# A helical minibinder on the strands and loops of a VOC family protein

The surface covered by the binder was a stretch of β-strands flanked by loops, on a VOC family protein from Bacillales. Aromatic and aliphatic side chains lay among charged ones, with a proline-rich loop to one side. The binder, an 85-residue miniprotein, met this surface mainly through its second helix.

Target sequence: MLKLHHYAIEVTEVQMVRDFYMNLLGFVEDEKVEFAGEEILFLRNGDFLLELIQVNQEETPPGNVHLCFETKSIDDIIEKFLKAGIAPDEGPYTLKNGWKTVFYRGSANEILEFLEP

Starting binder sequence: GLFERFRGLNKYQTAFTVNDFRFKLNIYQRVLPDTGDNLRTYAAVDELLAEAREANKAGDRDRAARALVKIAALLAELKQRIQAQ

Computed backbone of the complex, before any changes:
Amino acid sequence: MLKLHHYAIEVTEVQMVRDFYMNLLGFVEDEKVEFAGEEILFLRNGDFLLELIQVNQEETPPGNVHLCFETKSIDDIIEKFLKAGIAPDEGPYTLKNGWKTVFYRGSANEILEFLEP
Amino acid sequence: GLFERFRGLNKYQTAFTVNDFRFKLNIYQRVLPDTGDNLRTYAAVDELLAEAREANKAGDRDRAARALVKIAALLAELKQRIQAQ
């Protein structure tokens, strides 16, 4: 059985992305590790561990993967993002199976999905 | 306008746009019912995505941009169908 250890994203503005996840999504700093002059920051929300890897510039296209967070209320998520001046990238939608979803672009231009099953 | 915007993208930006359009298609397919019209539209988008990828690989910026314009229009139509539900 495999267990998820962490998810990692490469970012050019580590402090801005840290503040985004902490202030809007409730993450907390877990650990900061430096390798060969590169700052690596770990953020945590419950059992979820997120690694931020600072890079000097982004040269790879965005991948075809994204994070999805379960929430009890996507309306609460939408309201919080709206107060921060952030509109959804897609949705809110009700999927054919009855689930509600909404998508955002995070501060590192990553795709974030919030799902109310 | 939109053609000129897509025509001005470099190879990597074009590839990103293709991936973003495929992502949106996947979302809309999960929301919309599988009517004949919707299924035909999905197939048309899939065909145009392949055309855009091929054109980008070949360095044919006009052909890629034309395909991307058509994809954008079809995705907007699907989004309008969602809003009409």
């Amino acid at each position: 059985m495999l267990k998820l250890h962490h998810y990692a994203i490469e970012v050019t503005e580590v402090q801005m992305v840290r503040d985004f996840y902490m202030n809007l999504l409730g993450f907390v700093e877990d650990e900061k590790v430096e390798f060969a002059g590169e700052e690596i920051l770990f953020l945590r929300n419950g059992d979820f561990l997120l690694e931020l890897i600072q890079v000097n510039q982004e040269e790879t296209p965005p991948g075809n993967v994204h994070l999805c967070f379960e929430t009890k209320s996507i309306d609460d998520i939408i309201e919080k993002f709206l107060k921060a001046g952030i509109a959804p990238d897609e949705g809110p939608y009700t999927l054919k199976n009855g689930w509600k979803t909404v998508f955002y672009r995070g501060s590192a231009n990553e795709i974030l999905e919030f799902l109310e099953p | 306008g939109l053609f000129e915007r897509f025509r001005g993208l470099n190879k990597y930006q074009t590839a990103f746009t293709v991936n973003d359009f495929r992502f949106k298609l996947n979302i809309y397919q999960r929301v919309l019912p599988d009517t004949g019209d919707n299924l035909r539209t999905y197939a048309a988008v899939d065909e145009l995505l392949a055309e855009a990828r091929e054109a980008n690989k070949a360095g044919d910026r006009d052909r890629a941009a034309r395909a991307l314009v058509k994809i954008a229009a079809l995705l907007a139509e699907l989004k309008q169908r969602i809003q009409a539900q």

All structures and effects on binding described here came from structure prediction and are presumably reasonable estimates, but none was measured. Each variant carried one change and was compared with the reference, the best design up to that point, beginning with the starting sequence.

## The far end of helix 2

With glutamate in place of the binder's Arg30, predicted binding was weaker than for the reference. Arg30 had formed a backbone-to-backbone hydrogen bond with the target's Lys96, whereas the variant could not be placed on the target with confidence. Glutamate could in principle make the same bond, so the contacts did not explain the loss. Arginine was kept.

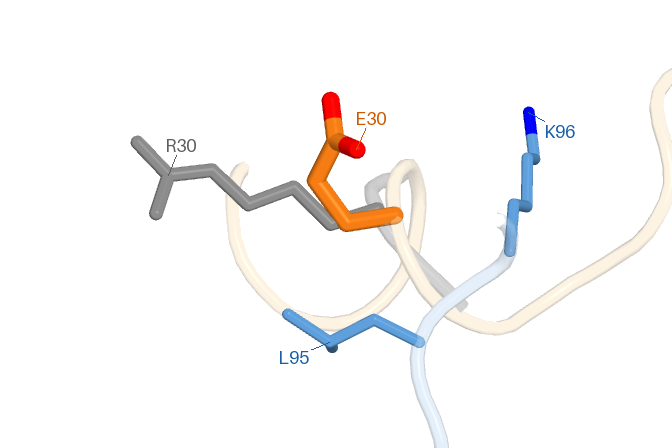
Glutamate in place of Arg30 near the target's Leu95 and Lys96, with the old side chain gray, the new one orange and target residues blue. Dashes in these pictures mark polar contacts in a single prediction; only those that persist from model to model count as bonds in the text.

In models of the complex, the variant with valine in place of Tyr28 bound about as favorably as the reference. The tyrosine had hydrogen-bonded to the target's Glu90 and rested against both Glu90 and Tyr93. Valine made no lasting contact, although the binder's Lys24 now leaned on Glu90, perhaps in compensation. The change was not adopted.

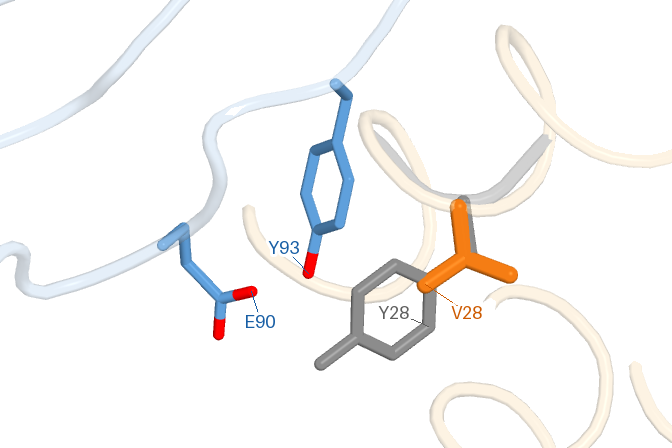
Valine in place of Tyr28, with the target's Glu90 and Tyr93.

## Helix 2 beside the proline-rich loop

Carrying arginine in place of Phe16, the design was predicted to be a stronger binder than the reference. Phenylalanine had lain against the target's Pro62. Arginine instead hydrogen-bonded to the target's Asn109, while the binder's Lys24 gained contact with Glu90. A long side chain with a polar tip apparently suited this site, despite the nearby positive charge of the target's Arg105. This variant became the reference.

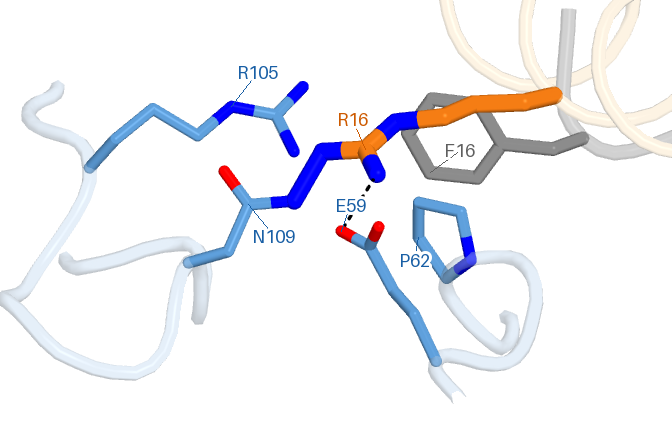
Arginine in place of Phe16, with the target's Glu59, Pro62, Arg105 and Asn109.

## Helices 3 and 4

Modeling suggested that, with alanine in place of Glu54, the binder roughly retained its affinity. Neither side chain at this helix 3 position touched the target consistently, and the reference stood.

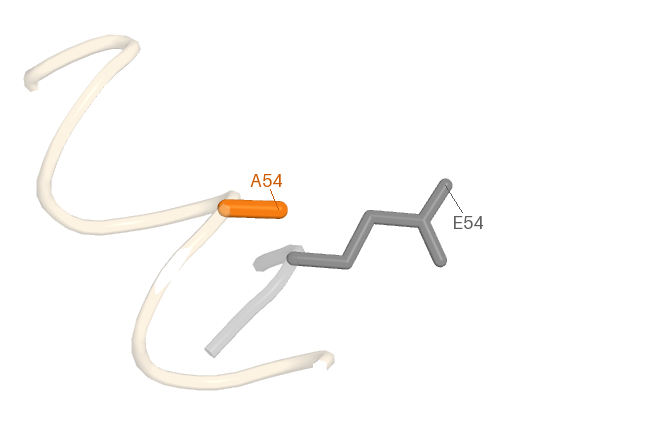
Alanine in place of Glu54, with no target residue close enough to be drawn.

With isoleucine in place of Lys79, on helix 4, computed binding was about the same as for the reference. The lysine had formed a salt bridge with the target's Glu90 in the starting model, but in the reference it only grazed Glu90 and Tyr93. Isoleucine made no persistent contact, so little seemed to have been given up. Lysine remained.

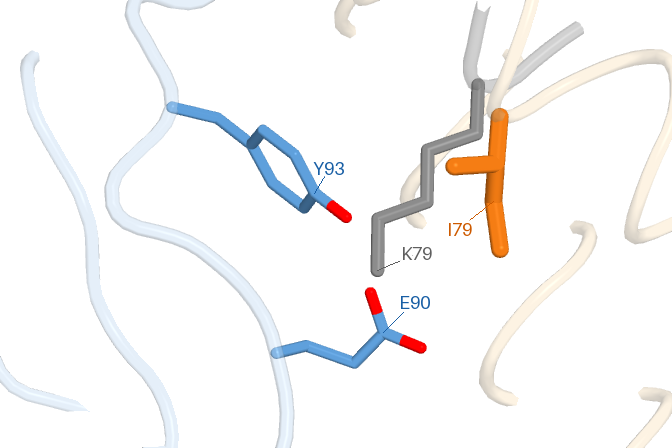
Isoleucine in place of Lys79, with the target's Glu90 and Tyr93.

## The middle of helix 2

The variant with glutamate in place of Lys24 bound less favorably than the reference in the models. Lysine had lain against the target's Glu90 and formed a salt bridge with it. Glutamate put a negative charge beside that same carboxylate, probably turning attraction into repulsion, and the change was discarded.

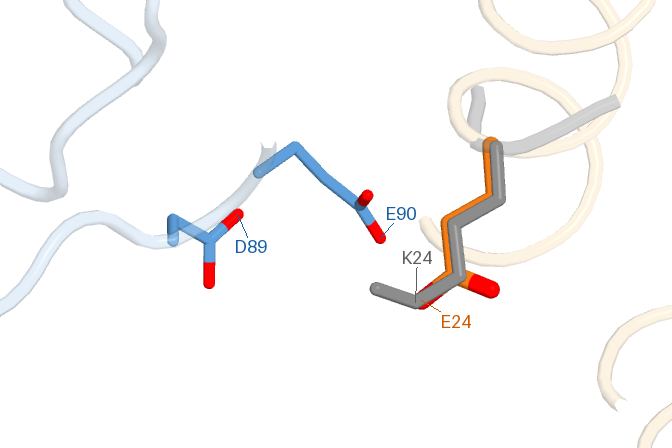
Glutamate in place of Lys24, with the target's Asp89 and Glu90.

Carrying glutamate in place of Asp20, the binder was expected to differ little from the reference in affinity. Both acids formed a salt bridge with the target's Arg105, which seemed to tolerate the extra methylene group, although the binder's Lys24 no longer packed against Glu90. Aspartate was retained.

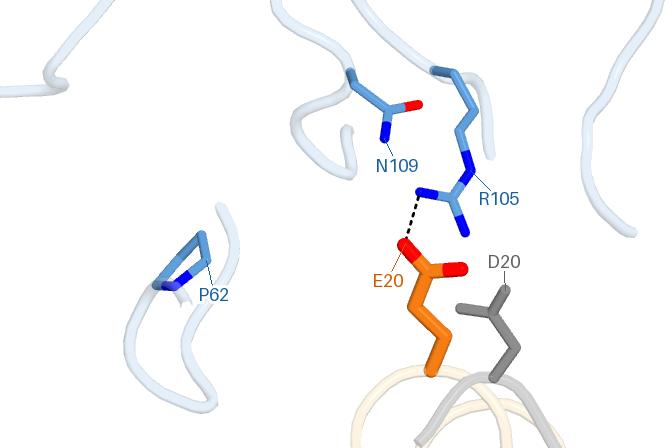
Glutamate in place of Asp20, with the target's Pro62, Arg105 and Asn109.

Modeling indicated that, with glutamine in place of Ile27, the binder lost a great deal of affinity. Isoleucine had nestled against the target's Glu90, Tyr93 and Phe103, and the variant had no reliable modeled position on the target. A polar amide was presumably a poor substitute for a branched hydrocarbon beside these aromatic rings. Isoleucine stayed.

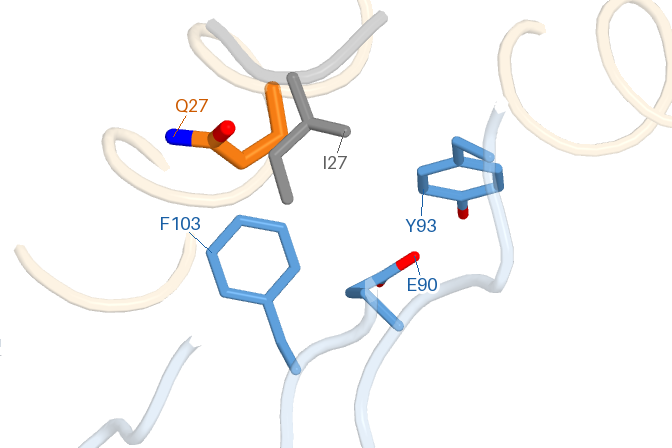
Glutamine in place of Ile27, with the target's Glu90, Tyr93 and Phe103.

With leucine in place of Phe23, predicted binding was stronger than for the reference. Both side chains packed against the target's Phe103 and Ile111, so the contacts alone did not account for the gain. The smaller leucine may have fitted this hydrophobic patch more comfortably than a rigid ring. The new reference carried Leu23 together with Arg16.

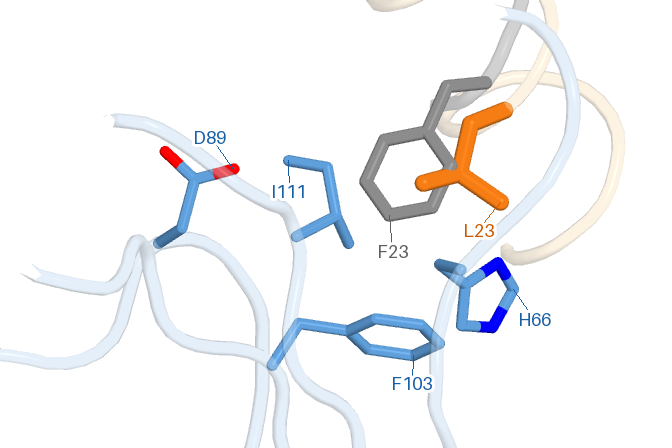
Leucine in place of Phe23, with the target's His66, Asp89, Phe103 and Ile111.

## The two ends of helix 2

In the modeled complex, the variant with lysine in place of Arg30 bound about as favorably as the reference. It preserved the backbone hydrogen bond to the target's Lys96 and added contact with Leu95. Taken with the glutamate variant, this suggested that the position preferred a long, positive side chain, though no salt bridge to the target explained why. Arg30 was left unchanged.

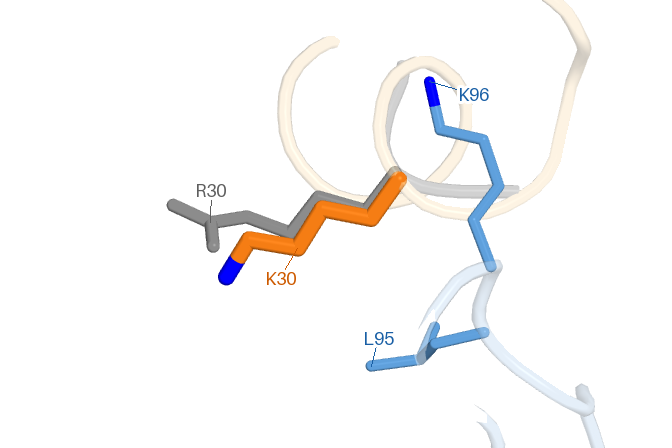
Lysine in place of Arg30, with the target's Leu95 and Lys96.

Carrying glycine in place of Tyr12, near the start of the helix, the design was predicted to bind more strongly than the reference. Tyrosine had rested on the target's Pro61, whereas glycine only brushed Thr60. Lost contact does not by itself explain a gain, but removing the ring may have let the helix settle against the loop. Gly12 joined Arg16 and Leu23 in the reference.

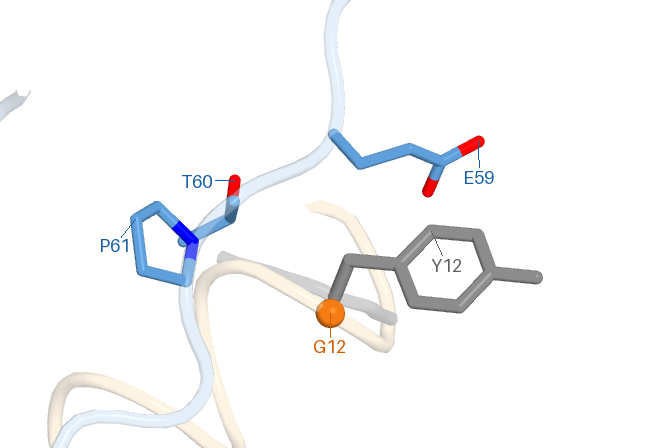
Glycine in place of Tyr12, with the target's Glu59, Thr60 and Pro61.

Modeling suggested that, with glycine in place of Arg16, the binder lost affinity. In the reference, arginine now lay along the target's Thr60 and Gly63 and hydrogen-bonded to the Pro61 backbone and to Asn109, still close to Arg105. Glycine kept only a faint touch on Thr60. The lost packing and hydrogen bonds probably outweighed any relief from charge repulsion, and arginine was retained.

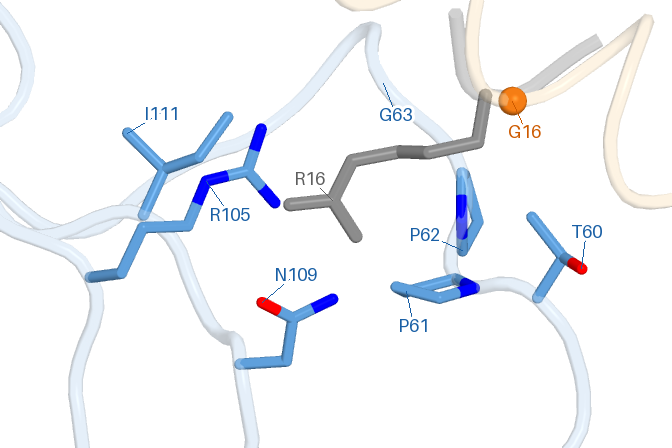
Glycine in place of Arg16, with the target's Thr60 to Gly63, Arg105 and Asn109.

## Side chains on helices 3 and 2

With isoleucine in place of Val45, computed binding was essentially that of the reference. Neither residue at this helix 3 position made steady contact with the target, and valine was kept.

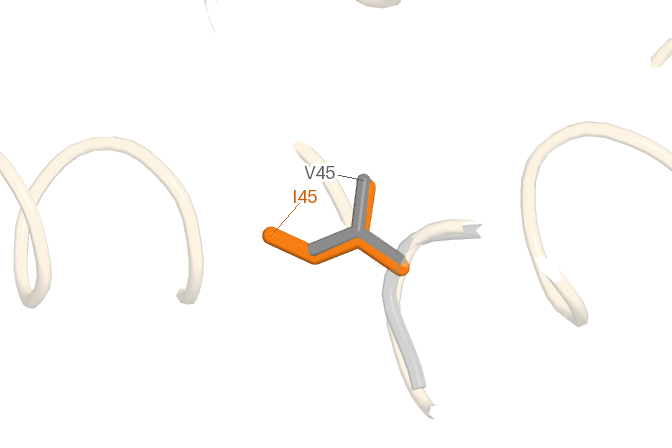
Isoleucine in place of Val45, with no target residue near enough to be shown.

The variant with asparagine in place of Arg22 was modeled to bind about as well as the reference. Although it lay on helix 2, this position did not engage the target with either side chain. The change was not carried forward.

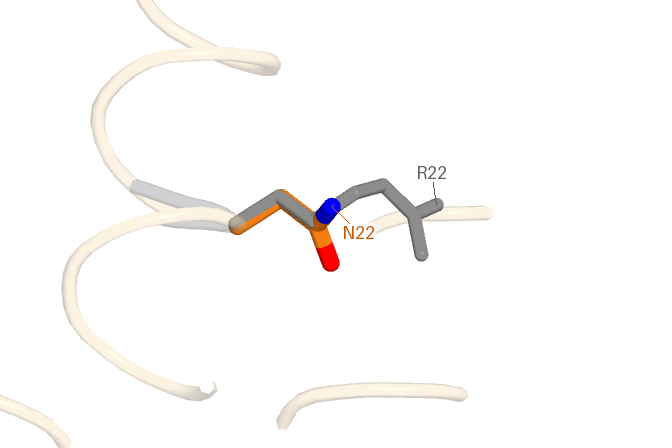
Asparagine in place of Arg22, with no target residue within drawing range.

## Position 16 and the proline-rich loop

Carrying tyrosine in place of Arg16, the design was predicted to be a weaker binder than the reference. The ring packed along the target's loop from Thr60 to Gly63 and hydrogen-bonded to Arg105, but arginine's bonds to Pro61 and Asn109 were gone. The binder's Asn19 also exchanged a hydrogen bond to the Pro62 backbone for contact with Gly63. Meanwhile the target's Asp89 gained a salt bridge with the binder's Lys24 but came close to the like-charged Asp20. Broad packing apparently could not replace the original hydrogen bonds, and the reference stood.

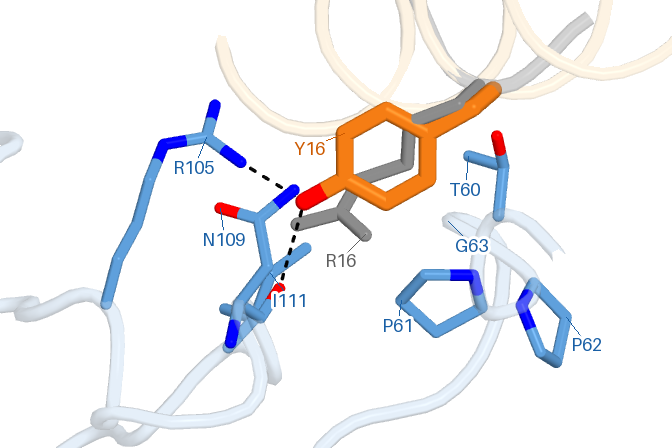
Tyrosine in place of Arg16, with the target's Thr60 to Gly63, Arg105 and Asn109.

Modeling indicated that, with histidine in place of Arg16, the binder lost much of its affinity. Histidine touched the target's Pro61 and kept the hydrogen bond to its backbone, and the binder's Asn19 gained contact with Gly63, but the shorter side chain missed Asn109. Of the residues tried here, only arginine bonded to Asn109, which may explain its advantage. The contacts did not explain why histidine cost more than glycine. Arginine was kept.

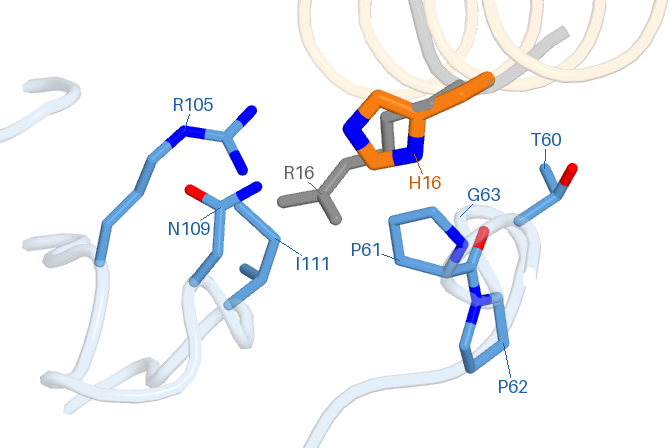
Histidine in place of Arg16, with the target's Thr60 to Gly63, Arg105 and Asn109.

## What the target asked of a binder

The best design overall carried glycine in place of Tyr12, arginine in place of Phe16 and leucine in place of Phe23. Its interface was modeled with confidence, and it was predicted to bind far better than the starting design.

Final binder sequence: GLFERFRGLNKGQTARTVNDFRLKLNIYQRVLPDTGDNLRTYAAVDELLAEAREANKAGDRDRAARALVKIAALLAELKQRIQAQ

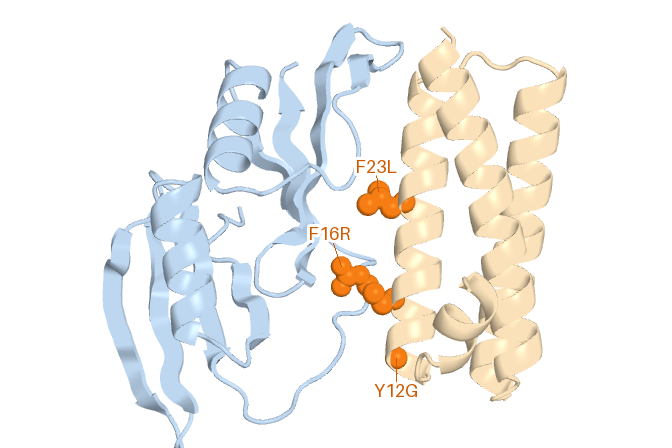
The final complex, with the target pale blue, the binder pale orange and the side chains that differ from the start as orange spheres.

The predictions favored aliphatic side chains at the center of helix 2: leucine at binder position 23 against the target's Phe103 and Ile111, and isoleucine at 27 against Tyr93 and Phe103. Around these, they favored lysine at 24 opposite Glu90, and accepted either acid at 20 opposite Arg105. Beside the proline-rich loop, they preferred glycine to tyrosine at 12, and arginine at 16 to reach Pro61 and Asn109. Arginine or lysine served at 30, within a segment whose backbone held the target's Lys96. The binder's Val31 and Ile82 also covered Tyr93, and its Asp34 paired with Lys96, but these were never varied.

Positions 22, 28, 45, 54 and 79 tolerated the changes tried, with no predicted gain. The models argued against glutamate at 24 or 30, against glycine or a ring at 16, especially histidine, and strongly against a polar residue such as glutamine at 27.